# Side-chain chemistry at the interface of a minibinder and a DksA/TraR-type zinc finger protein

A surface that mixes hydrocarbon with charges of both signs poses a problem for a binder, which must cover the nonpolar parts without leaving buried polar groups unpaired. The site considered here, on a DksA/TraR C4-type zinc finger domain-containing protein from Microbacteriaceae, was such a surface: leucines and valine lay among acidic residues, glutamines and arginines, mostly on helices. All structures and binding effects described here were computed, and none was measured.

Target sequence: MRFSDARLEGFREQLLSQQRVTEQLMADLGSDIRLIVEARHDSNVDDEHDPEGATIAFERSQTDALLKQSTQRLGEISAALRRIDLGTFGTCVNCGQQIAVARLDARAYAATCIDCAR

Starting binder sequence: VKEDPKDALEVLADRMQFGLVQMIRRIKKKAKKSGSSSSKSKKKAKKKIRKLIRIYFFLQNALQNILKKKKN

The two are predicted to dock like this:
Amino acid sequence: MRFSDARLEGFREQLLSQQRVTEQLMADLGSDIRLIVEARHDSNVDDEHDPEGATIAFERSQTDALLKQSTQRLGEISAALRRIDLGTFGTCVNCGQQIAVARLDARAYAATCIDCAR
Amino acid sequence: VKEDPKDALEVLADRMQFGLVQMIRRIKKKAKKSGSSSSKSKKKAKKKIRKLIRIYFFLQNALQNILKKKKN
């Protein structure tokens, strides 16, 4: 099924907005990792009453996980923008069926139909 | 009527992501206004941002666990 140019532009705008937010989150997460490392280095080294070292390591692990998730989502968004440019947006990359419009309305970066997404 | 739970979870996660980015932006803006060269102001902003990221991580995991519970 072919989307109209107006409909495709709507999806493109949605994807660009999500791309900007995801890129900003990745920048914030990268900046947060640097702040966490600097906090350990700049922290009072005799702060035994609050073991910031263990807390910093745990928070860095959480931030790394979120950064990995954001990198994956950004890739999905970028690929969806490419599919709009190539004229293949809306076609499941796995089986070739049309992706349900409601699924694309909710998650414009979806590359697969619901059955293939399992 | 509910959408597919996976899609609903991803929509909620996307909304939470936007909220986090906006809250971090506000914290950084406040720290800049209060004389950004001050180490106390910078340290306070760092702590707020780290806390927000921790809460966001917890909520993301909680949503995922709720979805697994429904499937099982």
């Amino acid at each position: 099924m072919r989307f109209s140019d107006a409909r495709l532009e709507g999806f493109r705008e949605q994807l660009l907005s999500q791309q900007r937010v995801t890129e900003q989150l990745m920048a914030d997460l990268g900046s947060d990792i640097r702040l966490i490392v600097e906090a350990r280095h700049d922290s009072n080294v005799d702060d035994e009453h609050d073991p910031e070292g263990a807390t910093i390591a745990f928070e860095r692990s959480q931030t790394d996980a979120l950064l990995k998730q954001s990198t994956q989502r950004l890739g999905e968004i970028s690929a969806a923008l490419r599919r709009i440019d190539l004229g293949t947006f809306g076609t499941c990359v796995n089986c070739g069926q049309q992706i349900a419009v409601a699924r694309l309305d909710a998650r414009a970066y979806a590359a697969t139909c619901i059955d293939c997404a399992r | 009527v509910k959408e597919d739970p996976k899609d609903a979870l991803e929509v909620l996660a996307d909304r939470m992501q936007f909220g986090l980015v906006q809250m971090i932006r506000r914290i950084k803006k406040k720290a800049k206004k209060s004389g950004s060269s001050s180490s106390k102001s910078k340290k306070k902003a760092k702590k707020k941002i780290r806390k927000l990221i921790r809460i966001y991580f917890f909520l993301q995991n909680a949503l995922q666990n709720i979805l697994k519970k429904k499937k099982n």

The 72-residue minibinder met the target with an N-terminal loop and two helices. At each step, a script made changes to the best design so far, called the working design, and the variant was compared with it.

## The first helix and its neighbors

The first step combined D14E in the binder's first helix with K46R in its second, and predicted affinity came out far behind the starting design. Binder D14 had hydrogen-bonded to target Q18 and Y109 and formed a salt bridge with target R73, while binder K46 had rested against target L35. Both changes preserved charge, but the variant could not be placed reliably, so the cause remained unclear. Neither was kept.

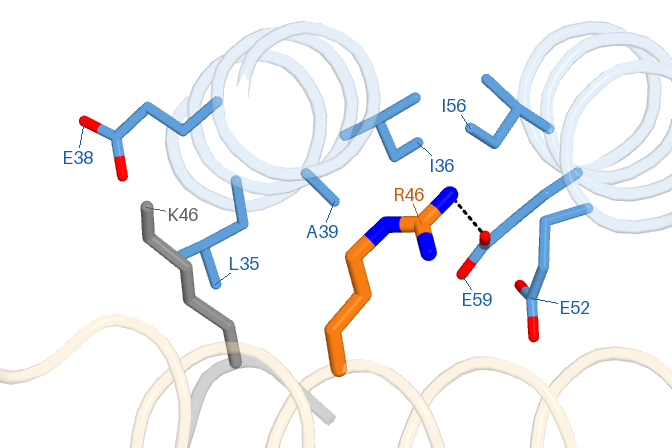
Binder K46R near target L35, I36 and E59, with the old side chain gray, the new one orange and target residues blue. Here and below, any dashes link polar atoms that lie close in one sampled model; the text goes by what most predictions agree on, which may be fewer bonds.

K6T in the loop and V21A in the first helix were predicted to give tighter binding. Binder V21 had lain against target V21, Q24 and L25, whereas alanine met only L25, and position 6 made just glancing contacts before and after. The binder shifted, giving up some loop contacts while its D14 gained a salt bridge to target R107 and its Q17 a hydrogen bond to target R73. The smaller alanine may have let the helix settle differently, although its effect was not isolated. Both changes entered the working design.

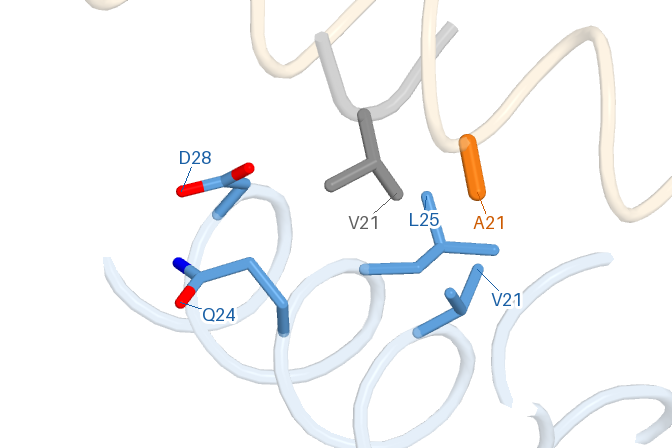
Binder V21A beside target V21, Q24, L25 and D28.

The modeled complex suggested that F18I with A21L, both in the first helix, loosened binding. Binder I18 kept the contact with target Q18 but lost the one phenylalanine had made with Y109. Leucine at binder position 21 reached beyond target L25 to L29 and L66, yet the binder moved and its Q17 let go of target R73. The added bulk may have displaced the helix, and the pair was discarded.

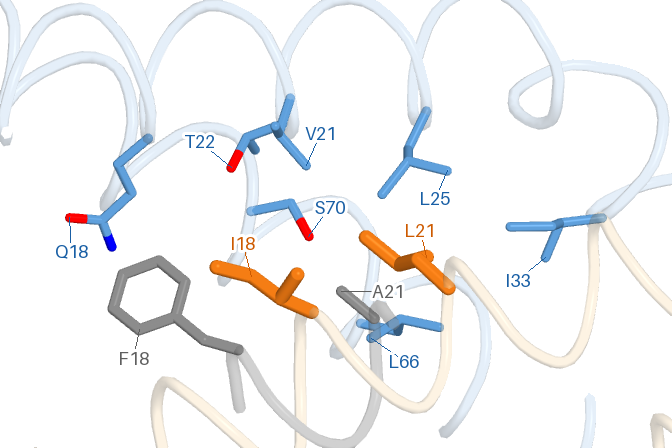
Binder F18I and A21L with target Q18, V21, L25 and L66.

For T6W in the loop with K28N in the first helix, the prediction was impaired binding. The tryptophan found no lasting partner. Binder K28 had lain along target D28, hydrogen-bonding to its backbone and to target S31, whereas the shorter, neutral asparagine only grazed D28. Lost reach and charge beside this acidic patch were a plausible cause, and neither change was retained.

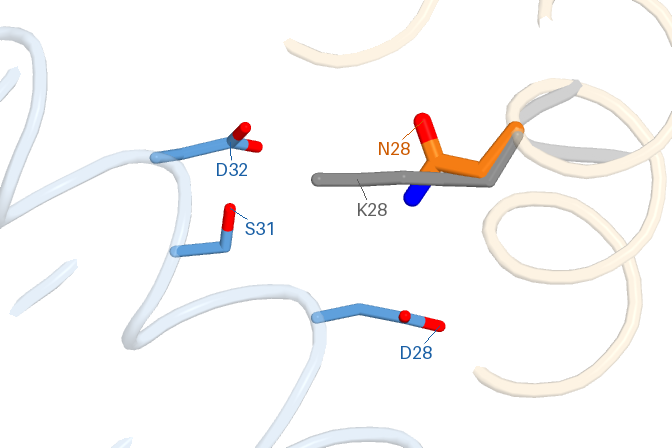
Binder K28N facing target D28, S31 and D32.

Following D7P in the loop and A21S in the first helix, the complex showed much weaker predicted binding and no dependable arrangement. Binder D7 had only brushed target I114, and binder A21 had sat against target L25. Proline could have constrained the loop, or a hydroxyl could have been unwelcome beside leucine, but the two effects could not be separated. Both changes were dropped.

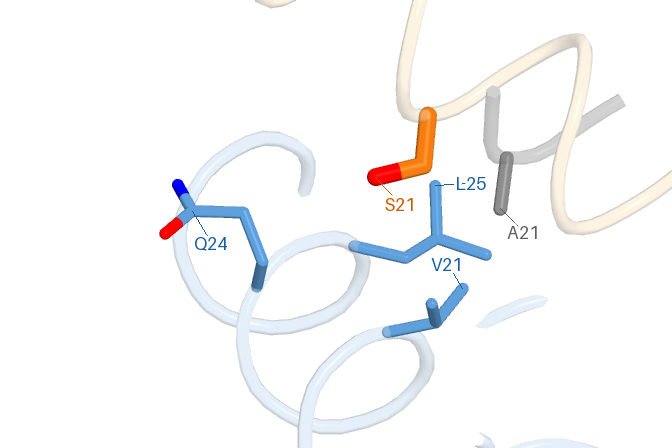
Binder A21S near target V21, Q24 and L25.

## The two helices along the target's helical face

The variant carrying E10A in the first helix and I53L in the second was predicted to bind less avidly than the working design. Alanine lay against target R107 but could not replace the salt bridge from binder E10 to target R103. Binder I53 had fitted against target Q62 and L66, while leucine only skimmed L29 and T63 in a shifted complex. Either lost charge pairing or altered shape could have mattered, and the variant was set aside.

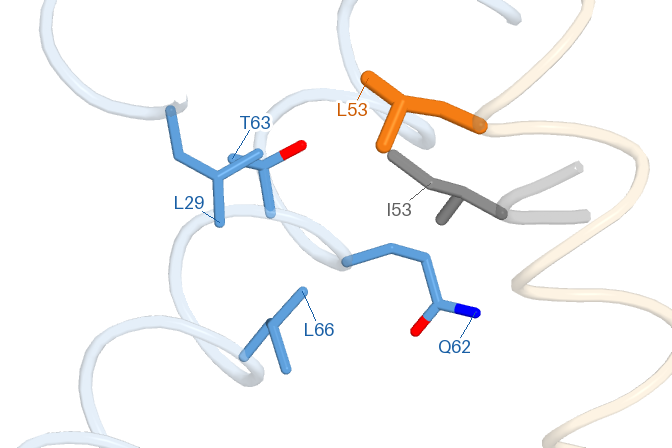
Binder I53L among target L29, Q62, T63 and L66.

With F18Y and A21G in the first helix, predicted affinity came out behind. The tyrosine met target V21 instead of Q18 and Y109, and glycine nearly lost touch with target L25. Binder D14 also lost its salt bridge to target R107. Glycine removes a packing methyl group and tends to destabilize helices, which may have contributed. The working design retained F18 and A21.

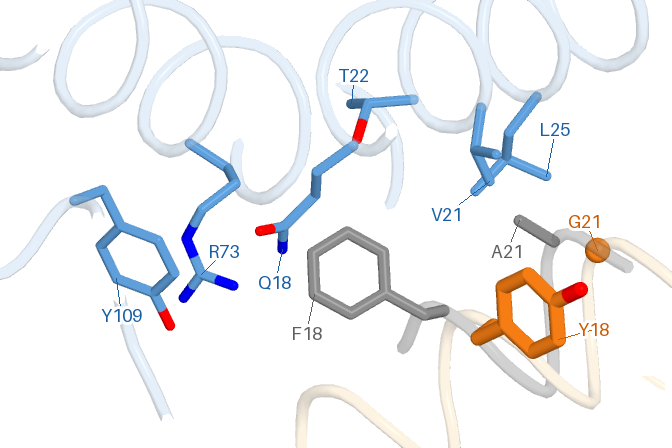
Binder F18Y and A21G with target Q18, V21, L25 and Y109.

L20R in the first helix with R54W in the second made the computed binding far looser. Binder L20 had covered target L66, whereas binder R54 had scarcely reached target Q62. Placing a charge against leucine was a reasonable suspect, but without a trustworthy model of the complex the bulky tryptophan could not be excluded. Neither change was adopted.

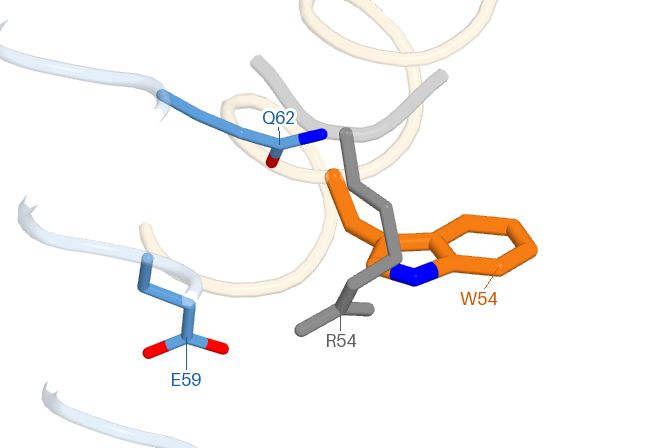
Binder R54W near target E59 and Q62, with the variant overlaid on the earlier design's pose.

The model suggested that E3Q and D7N, both in the loop, left binding essentially unchanged. Binder position 3 had no stable partner in either form, and position 7 still brushed target I114. Neither acid had been making a salt bridge, which probably explained why amides could stand in. The working design stayed as it was.

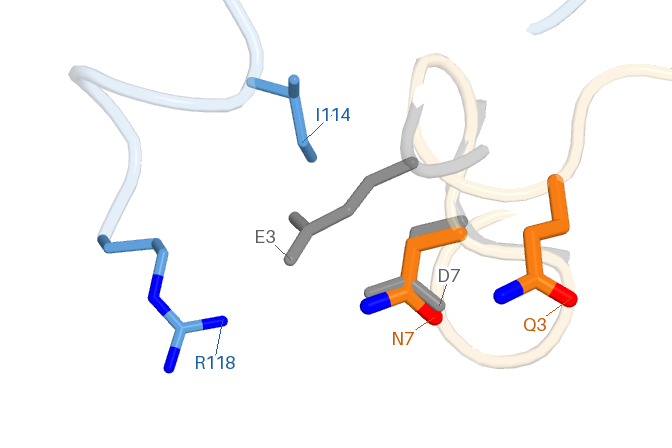
Binder D7N and E3Q with target I114 and R118.

The computed result for R50Q and K71S, both in the second helix, was improved binding. Glutamine gave up the salt bridge from binder R50 to target E59, but still lay against E59 and added a hydrogen bond to target T63. Serine lost a faint contact with target R118, perhaps easing repulsion between like charges. Meanwhile, binder T6 gained hydrogen bonds to the backbone of target A102 and R103. Neither change could be credited alone, and both were carried forward.

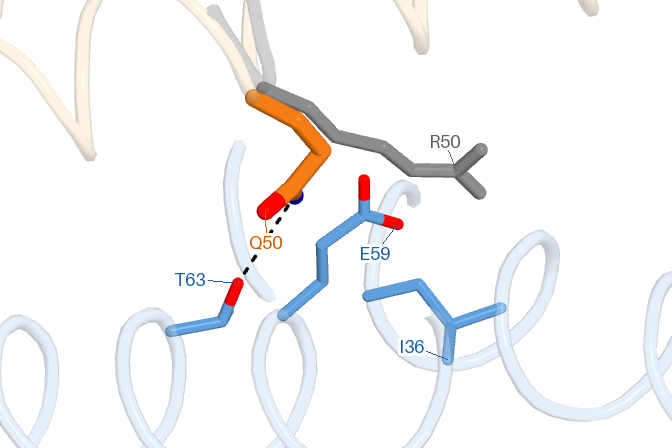
Binder R50Q beside target I36, E59 and T63.

After Q17F in the first helix and F57L in the second, the complex showed improved predicted binding. Binder Q17 had hydrogen-bonded to target R73, whereas phenylalanine nestled among target T22, L25, L66, S70 and R73. Leucine at binder position 57 kept target Q62 and A65 but released L66 and Q69, and binder T6 lost its hydrogen bonds to the target backbone. Burying the new ring against leucines and an arginine side chain plausibly outweighed these losses, though it was not tested alone. Both changes joined the working design.

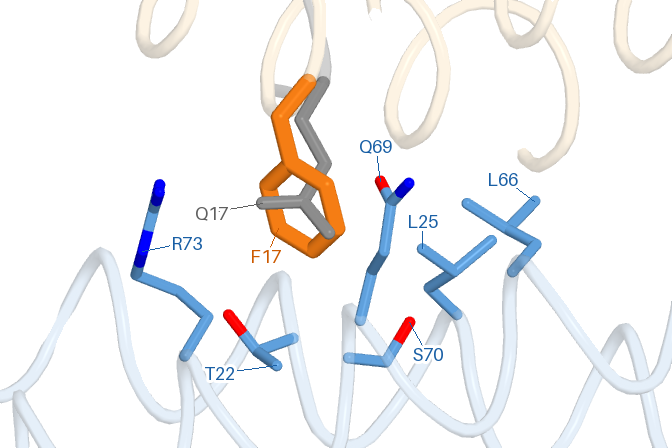
Binder Q17F among target T22, L25, L66, S70 and R73.

## The charged flanks of the interface

Applied to this working design, D14E with K46R gave a variant predicted to bind less avidly. Binder D14 had formed salt bridges with target R73 and R107 and a hydrogen bond to Y109, but glutamate merely lay against R107 and Y109. Binder R46 preserved the lysine's salt bridge to target E59 and added contact with I36. The extra methylene at position 14 seemed to misplace the carboxylate, and the pair was rejected.

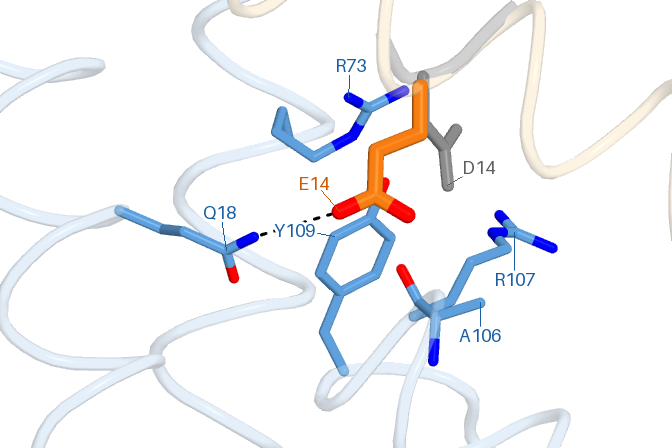
Binder D14E with target Q18, R73, R107 and Y109.

When K46R was paired with E3K in the loop, predicted affinity came out about even. Binder position 3 stayed free of lasting contacts despite its reversed charge, and either base at position 46 paired with target E59. This apparent tolerance of arginine pointed to D14E as the liability in the preceding step. The variant was not adopted.

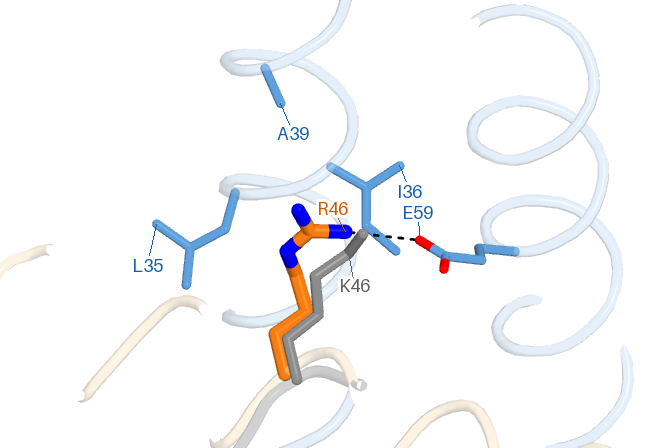
Binder K46R near target L35, I36, A39 and E59.

P5E in the loop with K46R was predicted to be about indistinguishable from the working design. Glutamate lost the proline's light contacts with target A100, A102, R103 and I114. Binder R46 paired with target E59 and lay against L35 and I36, but the extra packing brought no evident benefit. Neither change was carried forward.

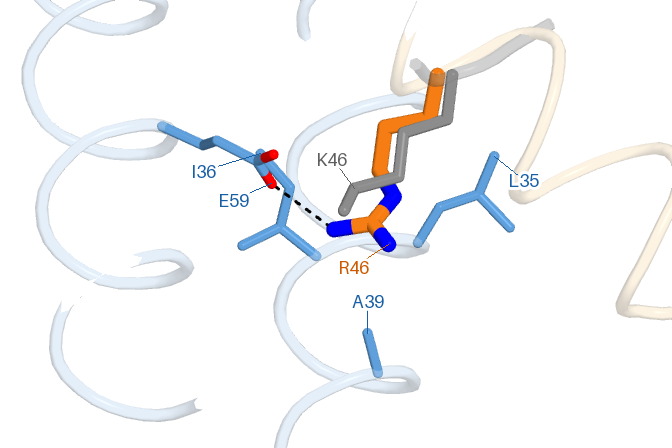
Binder K46R alongside target L35, I36 and E59.

Modeling suggested that I24R in the first helix with L57V in the second greatly loosened binding. Binder I24 had covered target L25, whereas arginine turned to form salt bridges with target D28 and D32, and binder K28 lost its contact with D28 and its hydrogen bond to target S31. Valine kept target Q62 but no longer reached A65. The new ion pairs apparently could not repay the lost packing and the disturbed lysine, and both changes were discarded.

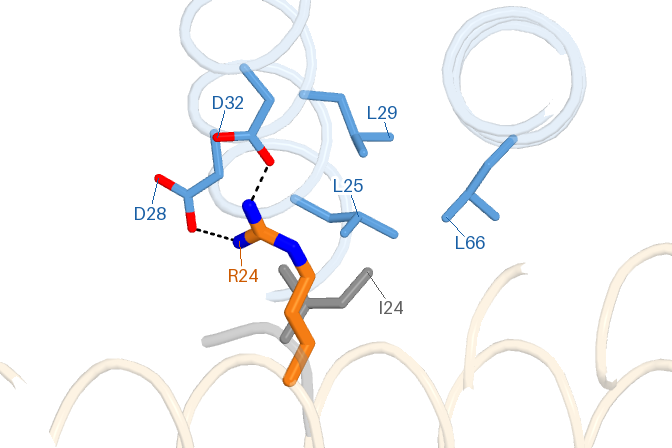
Binder I24R near target L25, D28 and D32.

For P5S in the loop with D14E, the model indicated impaired binding. Serine lost the proline's light contacts, as glutamate had without apparent cost. Binder E14 hydrogen-bonded to target Q18 and lay against R107 and Y109, but again lacked the aspartate's salt bridges. This strengthened the inference that side-chain length mattered at position 14, and the working design was left unaltered.

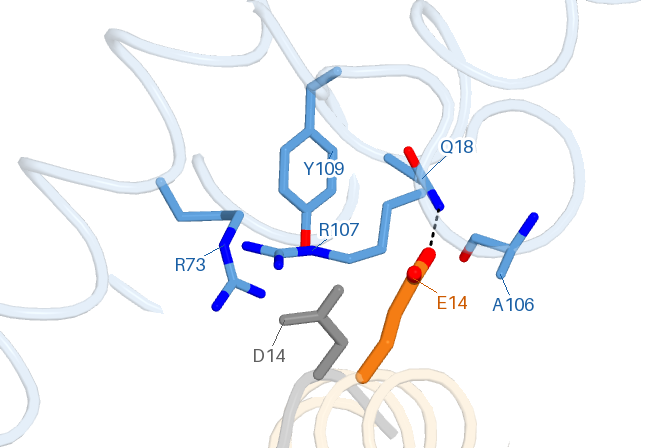
Binder D14E beside target Q18, R73, R107 and Y109.

## The second helix and the acidic patch

Following K28R in the first helix and I53Y in the second, predicted binding was severely impaired. Binder R28 formed salt bridges with target D28 and D32 but lost the lysine's hydrogen bond to S31. The tyrosine left target Q62, lay against L29 and L66, and hydrogen-bonded to D32. Binder L20 lost target L66 and binder Q50 lost target T63, suggesting that the larger side chains had disturbed their neighbors. Neither was kept.

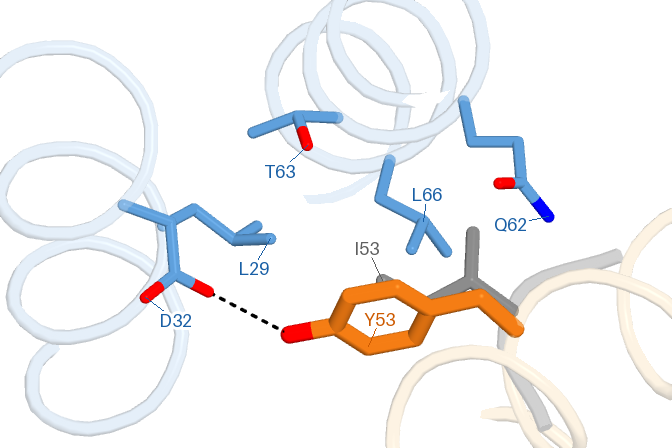
Binder I53Y among target L29, D32, Q62 and L66.

The variant with R54E and Q60N, both in the second helix, was expected to bind about as well as the working design. Glutamate only skimmed target F58 and Q62, against which arginine had rested, and binder position 60 remained marginal to target Q69. Tolerance of the charge reversal suggested that position 54 was peripheral. The changes were not adopted.

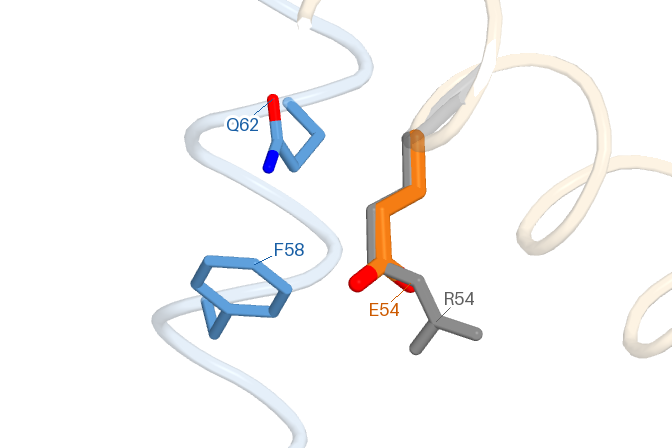
Binder R54E next to target F58 and Q62.

With R25E in the first helix and R54L in the second, predicted affinity fell behind. Binder R25 had lain against target Q24 and paired with D28, whereas glutamate held no stable contact. Leucine preserved the contacts with target F58 and Q62. Since position 54 had appeared tolerant of glutamate, placing a negative charge near target D28 was the likelier cause. The variant was set aside.

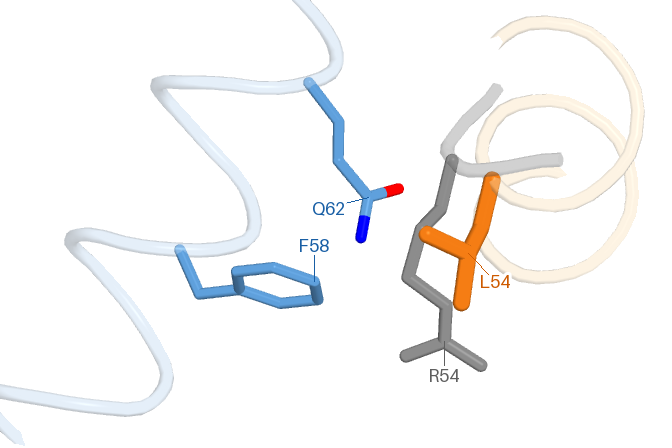
Binder R54L against target F58 and Q62.

## The assembled interface

The best design overall carried K6T, Q17F, V21A, R50Q, F57L and K71S. It was predicted to bind far better than the starting design, with a confidently modeled interface.

Final binder sequence: VKEDPTDALEVLADRMFFGLAQMIRRIKKKAKKSGSSSSKSKKKAKKKIQKLIRIYLFLQNALQNILKKKSN

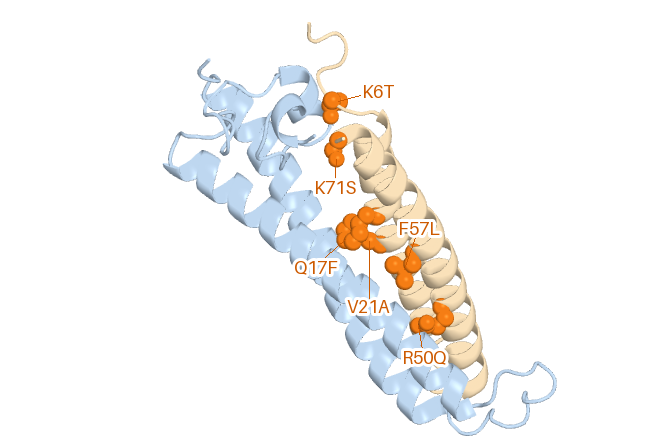
The final complex, with the target pale blue, the binder pale orange and side chains that differ from the start as orange spheres.

Because changes came in pairs, preferences at single positions remained inferences. The predictions favored a closely fitted nonpolar center around target L25 and L66, built from the binder's F17, L20, a small A21, I24 and I53. Binder F18 against target Q18 and Y109, and binder L57 against target Q62 and A65, extended this packing.

Around that center, the predictions favored complementary polar groups of suitable length. Binder E10 and the short D14 paired with the target's R73, R103 and R107. Binder R25 and K28 faced target D28 and D32, lysine or arginine at position 46 met target E59, and binder Q50 hydrogen-bonded to target T63. Binder positions 3, 5, 7, 54 and 60 appeared to accept some polar substitutions.

The predictions argued most clearly against lengthening binder D14 to glutamate. They also disfavored variants with arginine at binder position 20 or 24, an acid at 25, or replacements for E10, F18, A21, K28 or I53. On this target, the models favored preserving the fit of the center over adding salt bridges or bulk that disturbed it.